# Mutational analysis of a nanobody against an Aha1-like domain

The target is the Activator of Hsp90 ATPase homologue 1/2-like C-terminal domain-containing protein from Alphaproteobacteria.

Target sequence: MSQILNLNLEEFYPHPLERVWQALTDPAAISEWLMPCDFQPVVGHKFTIRGNATENWRGFTHCEVLTLEAPTLMEWLWESTDIEEPTRVSFELQSFQGGTKLSLRHTGTTTRKDIESLSSGWPQKLRQLKELLFNLEC

Starting nanobody, numbered sequentially along the chain: QVQLVESGGGLVQAGGSLRLSCAASGIDFSYLIVAWYRQDPGKQRALVARILGASLIRYDDSVKGRFTISRDNAKNTVHLQMNSLKPEDTAVYYCNALSIGLGLDYWGQGTQVTVSS

Here is the predicted structure of the unmutated complex.
Amino acid sequence: MSQILNLNLEEFYPHPLERVWQALTDPAAISEWLMPCDFQPVVGHKFTIRGNATENWRGFTHCEVLTLEAPTLMEWLWESTDIEEPTRVSFELQSFQGGTKLSLRHTGTTTRKDIESLSSGWPQKLRQLKELLFNLEC
Amino acid sequence: QVQLVESGGGLVQAGGSLRLSCAASGIDFSYLIVAWYRQDPGKQRALVARILGASLIRYDDSVKGRFTISRDNAKNTVHLQMNSLKPEDTAVYYCNALSIGLGLDYWGQGTQVTVSS
């Protein structure tokens, strides 16, 4: 059954906006905080995120870079299922209180299992980005 | 089998330059966090420089402006260009390769750098 996906998350990173942007968009950094993949920061670049399949995820997601407006906005198409149209995820950065606020929005129409997977997965990945930035600073 | 091999150490006069290289086999360096550490006699290893990807670079304050870390992904190597060397830079220099996500943490055997007055 198709359901509406409307996920909105915010996270604060106590690092300069440019540093957060570099970690968010660097191909090697993405492999650390998100998952190993062949991402490149180029509009129209297609890449695939691969991992171990779970009850709620087939084990791979096809993506395409839709928008890249350095240093504040990146958007991807996100295709986690064979059945539904791709969804859209955006990462938006804003300078905030001596650091950086990241707003993640993931919207579209997809399956209930995909919504459950995304809703639990994105908070974990944003925490991994925080850990990466902390380790790189030290 | 993963191996990190440092090279380029040696004896140099103060004010001189050396270029260290860390070559990896058995693992692809291009997606790893790679760092140079140095160890003074009787002390713990200390970070000199760290690189992830193209531009996520950090230097210890004592080497900023004198040392440059860089990577050559085609050759699976990372370099440390050391300019304006001082006797205080005398140490064993170690290459470290790390992935937090994969739980990988590899070290080379070290290369001696000696800077004479």

All structures and binding effects described here are predicted by computation, and none is measured.

## 1. S55Q

Binder S55, in CDR2, only grazes target R19, Q22 and D26. With glutamine in its place, the variant ranks about level with the starting design, which remains the incumbent. Q55 rests against target Q22, while binder R58 loses contact with target C138. A longer polar side chain seems to be tolerated here without adding much.

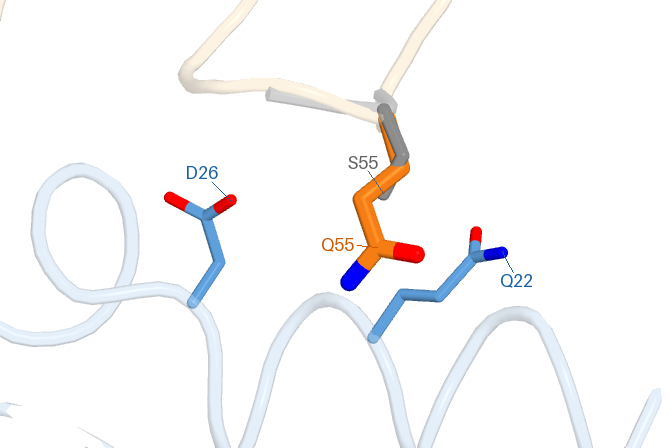
S55Q beside target Q22 and D26, with the old side chain in gray, the new one in orange and target residues in blue. Each close-up shows one of several predicted models, with close polar atoms joined by dashes; the text goes by what most predictions agree on, which may be fewer bonds.

## 2. L52I

Binder L52, in CDR2, lies against a nonpolar patch formed by target A28, A29, L132 and L136. Replacing it with isoleucine gives a much poorer predicted binder. The variant cannot be placed reliably on the target, so its contacts are unknown. Isoleucine matches leucine in size but branches closer to the backbone, which suggests that shape matters here as well as hydrophobicity.

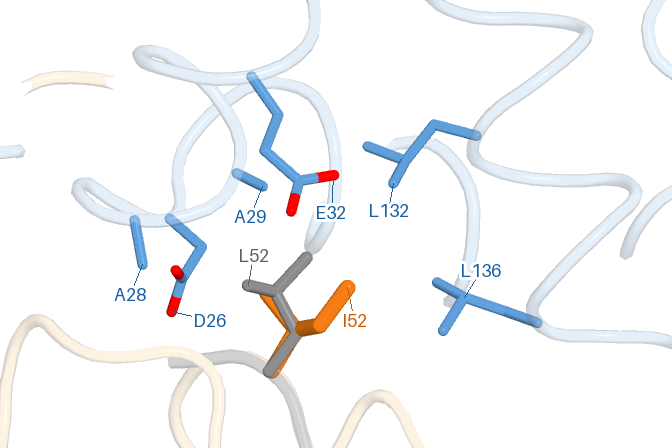
L52I with target D26, A28, A29, E32, L132 and L136.

## 3. L52V

Valine now replaces the same leucine over the target's alanine and leucine patch. The result is a large predicted loss, again without a dependable binding geometry. Valine shares isoleucine's β-branch and is smaller, so it may be unable to span the surface that leucine covers.

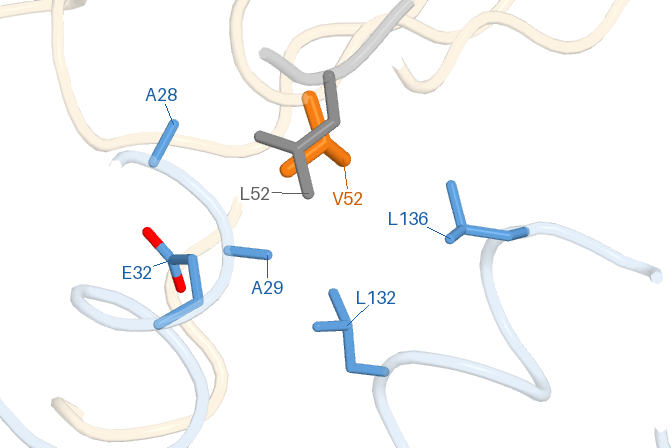
L52V with target A28, A29, E32, L132 and L136.

## 4. I100F

Binder I100, in CDR3, makes a backbone hydrogen bond to target E32 and leans on target N135. The phenylalanine variant ranks higher and becomes the incumbent. F100 keeps both interactions, while binder L56 loses contact with target D26. With no new partner to explain the gain, one possibility is that the flat ring covers N135 more fully.

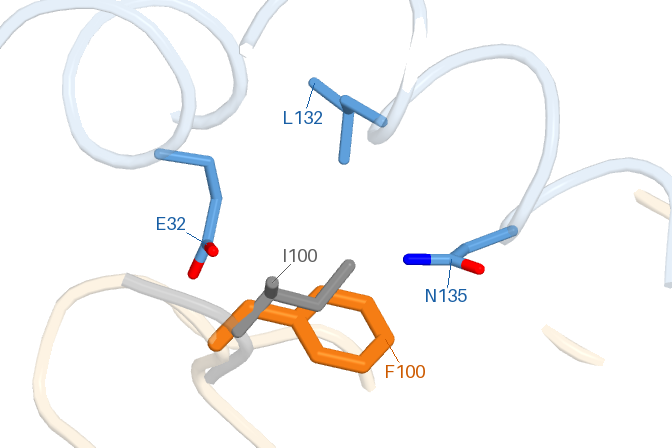
I100F with target E32, L132 and N135.

## 5. I33L

Binder I33, in CDR1, contacts target L136. Its exchange for leucine is strongly disfavored by the calculation. L33 sits against target E32 instead of L136, and binder L56 regains target D26. Trading a hydrophobic partner for a charged one may account for the penalty.

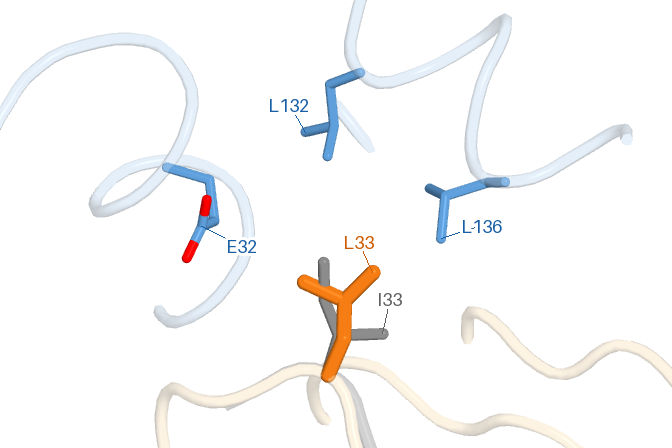
I33L with target E32, L132 and L136.

## 6. S99D

Binder S99, in CDR3, forms a hydrogen bond with target E32. Aspartate at this position is predicted to destabilize the complex greatly. D99 brings a negative charge close to the E32 carboxylate, probably turning an attraction into a repulsion. Added contacts from binder F100 to target E32 and E131, and from binder L56 to target D26, do not make up for it.

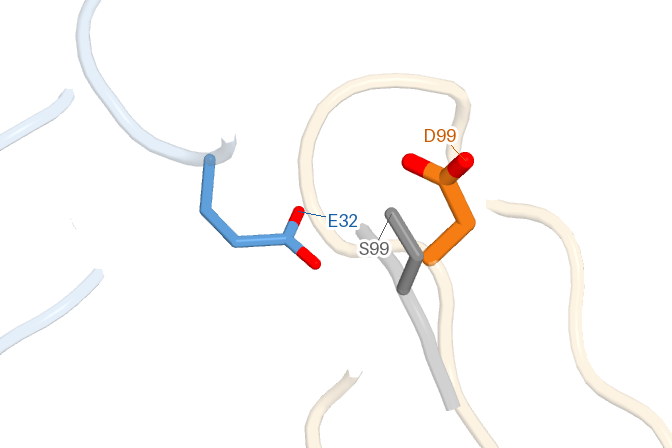
S99D with target E32.

## 7. G101A

Binder G101, in CDR3, hydrogen-bonds to target E32 through its backbone. The alanine variant is a better predicted binder and becomes the incumbent, carrying I100F+G101A. A101 preserves the bond and also nestles against E32, although binder R58 loses target C138. The methyl group plausibly adds close contact while restricting a flexible part of the loop.

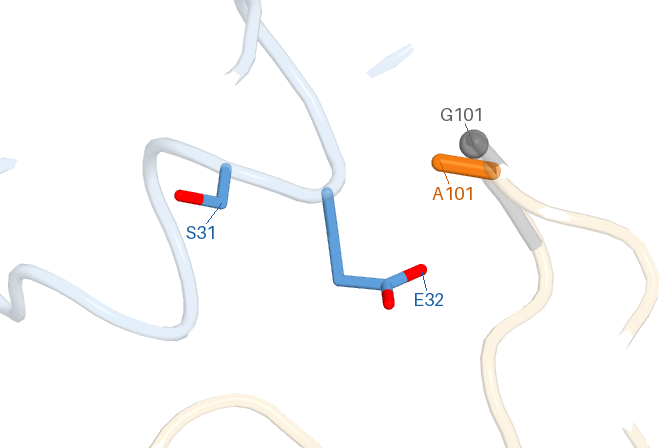
G101A with target S31 and E32.

## 8. S30A+L56P

Binder S30, in CDR1, lightly brushes target A28, while binder L56, in CDR2, lies across target R19, Q22, A23 and L136. The double mutant ranks far lower than the incumbent.

A30 forms a backbone-to-backbone hydrogen bond with A28, but P56 retains only a faint contact with R19. Other contacts shift too: binder Y31 leaves target A28, meets D38 and hydrogen-bonds to Q40; binder I33 reaches target E32; and binder L52 loses target A28 and L132. Proline's short reach and constrained backbone are a likely cause, though the two mutations are not separated.

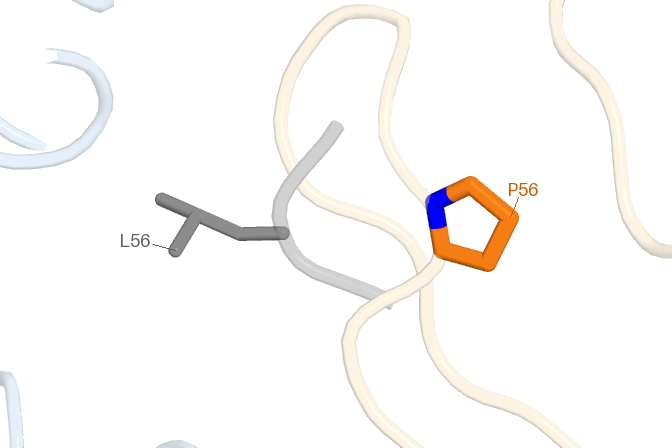
L56P, with the old binder laid onto the new pose and no target residue close enough to be drawn.

## 9. I33L

Binder I33, still in contact with target L136, is changed to leucine again, now with A101 present. The variant is a poorer predicted binder, by a smaller margin than in variant 5. L33 scarcely reaches L136, and binder R50 loses a hydrogen bond to that residue's backbone, while binder L56 picks up target D26. In both backgrounds leucine weakens the L136 contact, suggesting that isoleucine's branching aims the side chain better.

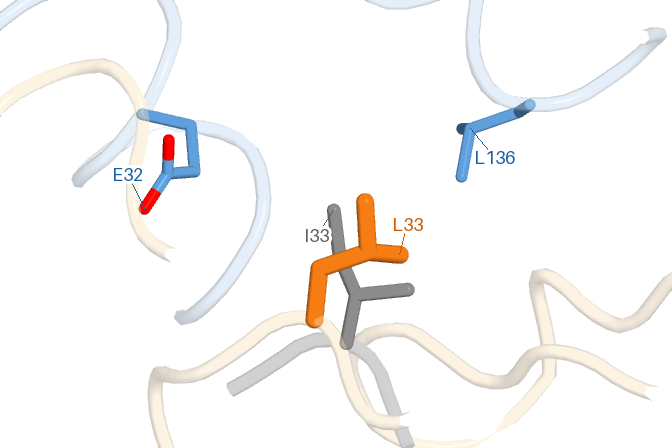
I33L with target E32 and L136.

## 10. L52F+I57V

Binder L52 covers target A28, A29, L132 and L136, and binder I57, also in CDR2, makes a backbone hydrogen bond to target R19. Together the mutations bring a large predicted loss. F52 keeps the leucine's partners and extends to target E32, V57 keeps the bond, and binder L56 loses target A23. The ring may be too bulky for a site suited to leucine, but a contribution from I57V cannot be excluded.

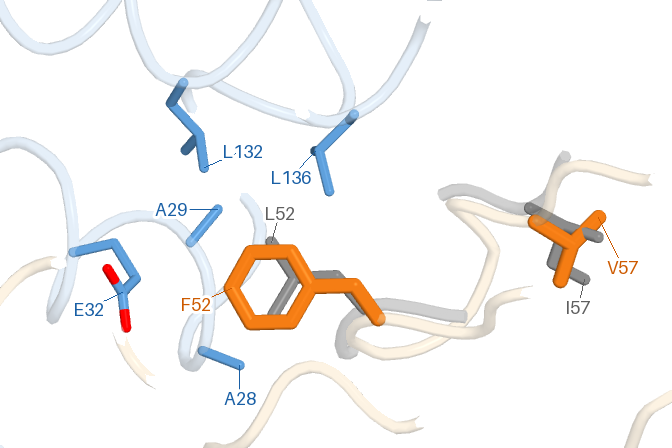
L52F+I57V with target A28, A29, E32, L132 and L136.

## 11. Y31N

Binder Y31, in CDR1, rests on target P27 and A28. Asparagine here is disfavored by the calculation. N31 keeps A28 but loses P27, while binder L56 again meets target D26. Aromatic rings often stack well on proline, and a small amide probably cannot replace that surface.

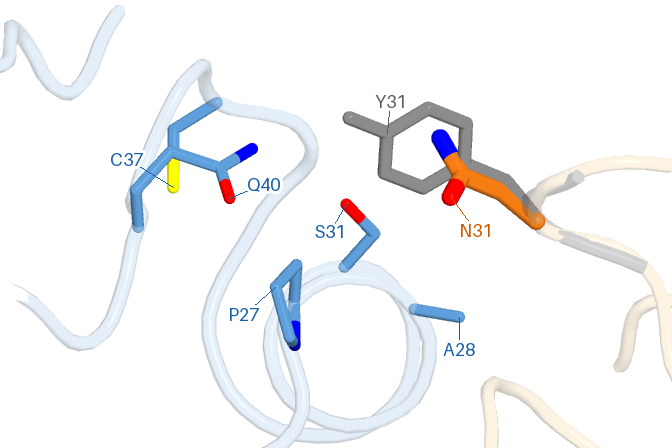
Y31N with target P27, A28, S31, C37 and Q40.

## 12. I57L+R58Y

Binder I57 bonds to target R19 through its backbone, and neighboring R58 lies along target E137 and hydrogen-bonds to its backbone. The pair of mutations is predicted to stabilize the complex, and this variant becomes the incumbent.

L57 maintains the R19 bond. Y58 stays against E137 without the hydrogen bond, while binder I33 gains target E32 and binder F100 gains target L132. These new contacts suggest a closer fit across the interface, but neither mutation can be credited alone.

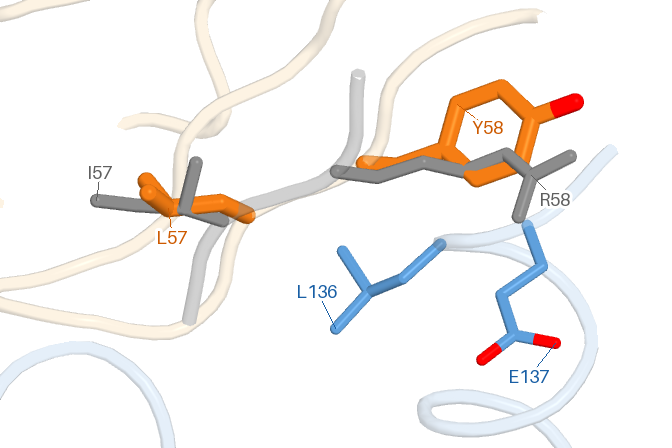
I57L+R58Y with target L136 and E137.

## 13. R50Y

Binder R50, in CDR2, hydrogen-bonds to the backbone of target N135 and C138 and lies against L136. With tyrosine, the design ranks far lower. The nanobody adopts a different pose, in which Y50 hydrogen-bonds to target W21 and touches Q22. Arginine's long reach and multiple donors probably anchor the target's C-terminal end in a way that a single hydroxyl cannot.

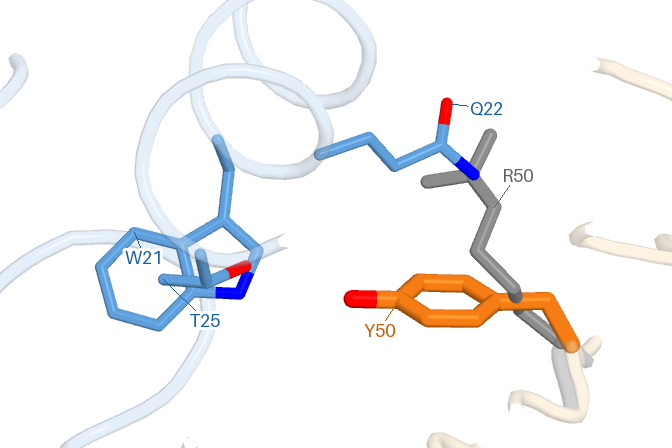
R50Y near target W21, Q22 and T25, with the old binder laid onto the new pose.

## 14. R50H+G53L

Binder R50 engages target N135, L136 and C138, while binder G53, in CDR2, makes only glancing contact with target D26 and A28. This variant is a far poorer predicted binder, and its placement is too uncertain to assign contacts. Histidine may be too short to reproduce the arginine's bonds, and leucine may crowd the loop or disturb a conformation that needs glycine. Either or both could be responsible.

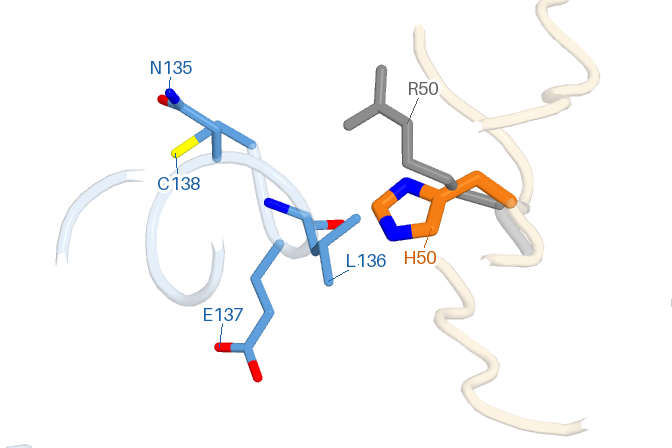
R50H with target N135, L136, E137 and C138, the variant laid onto the earlier design's pose.

## 15. S30M

Binder S30 sits at the rim of the interface, just brushing target A28. Methionine leaves the ranking essentially unchanged, and the incumbent stays. M30 makes the same marginal contact, so its extra length probably finds no useful surface.

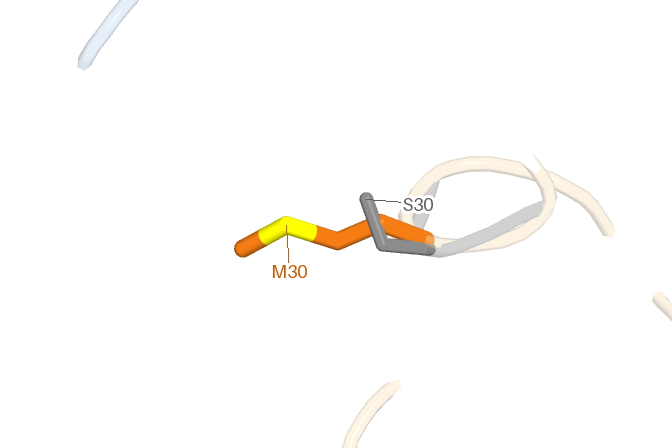
S30M, with no target residue close enough to be drawn.

## The final design

The best design is variant 12, carrying I57L+R58Y+I100F+G101A. It ranks far higher than the starting nanobody, and its interface is predicted with confidence.

Final sequence: QVQLVESGGGLVQAGGSLRLSCAASGIDFSYLIVAWYRQDPGKQRALVARILGASLLYYDDSVKGRFTISRDNAKNTVHLQMNSLKPEDTAVYYCNALSFALGLDYWGQGTQVTVSS

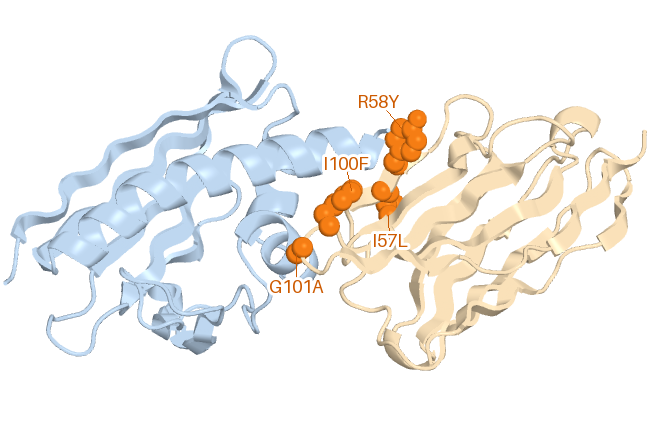
The final complex, with the target in pale blue, the binder in pale orange and side chains that differ from the start as orange spheres.

## What the predictions favor

The predictions favor closely matched hydrophobic shapes on the target's helices. Binder L52 covers target A28, A29, L132 and L136, and β-branched replacements are strongly disfavored; a larger ring is also suspect. Isoleucine is preferred to leucine at binder position 33, against target L136, and tyrosine to asparagine at position 31, over target P27. Binder L56 spans target R19, Q22, A23 and L136, and proline there is best avoided, although it appears only in a double mutant.

Around target E32, the calculations favor a neutral hydrogen-bond donor at binder position 99 and penalize a negative charge. They prefer an aromatic ring at position 100, against target L132 and N135, and alanine over glycine at 101, with both backbones bonded to E32.

At the target's C-terminal end, arginine at binder position 50 is favored for its bonds to the N135 and C138 backbone. Binder L57 and Y58 are favored as a pair, with the backbone of 57 bonded to target R19 and that of nearby A54 to target D26. The longer side chains tried at peripheral binder positions 30 and 55 offer no predicted gain.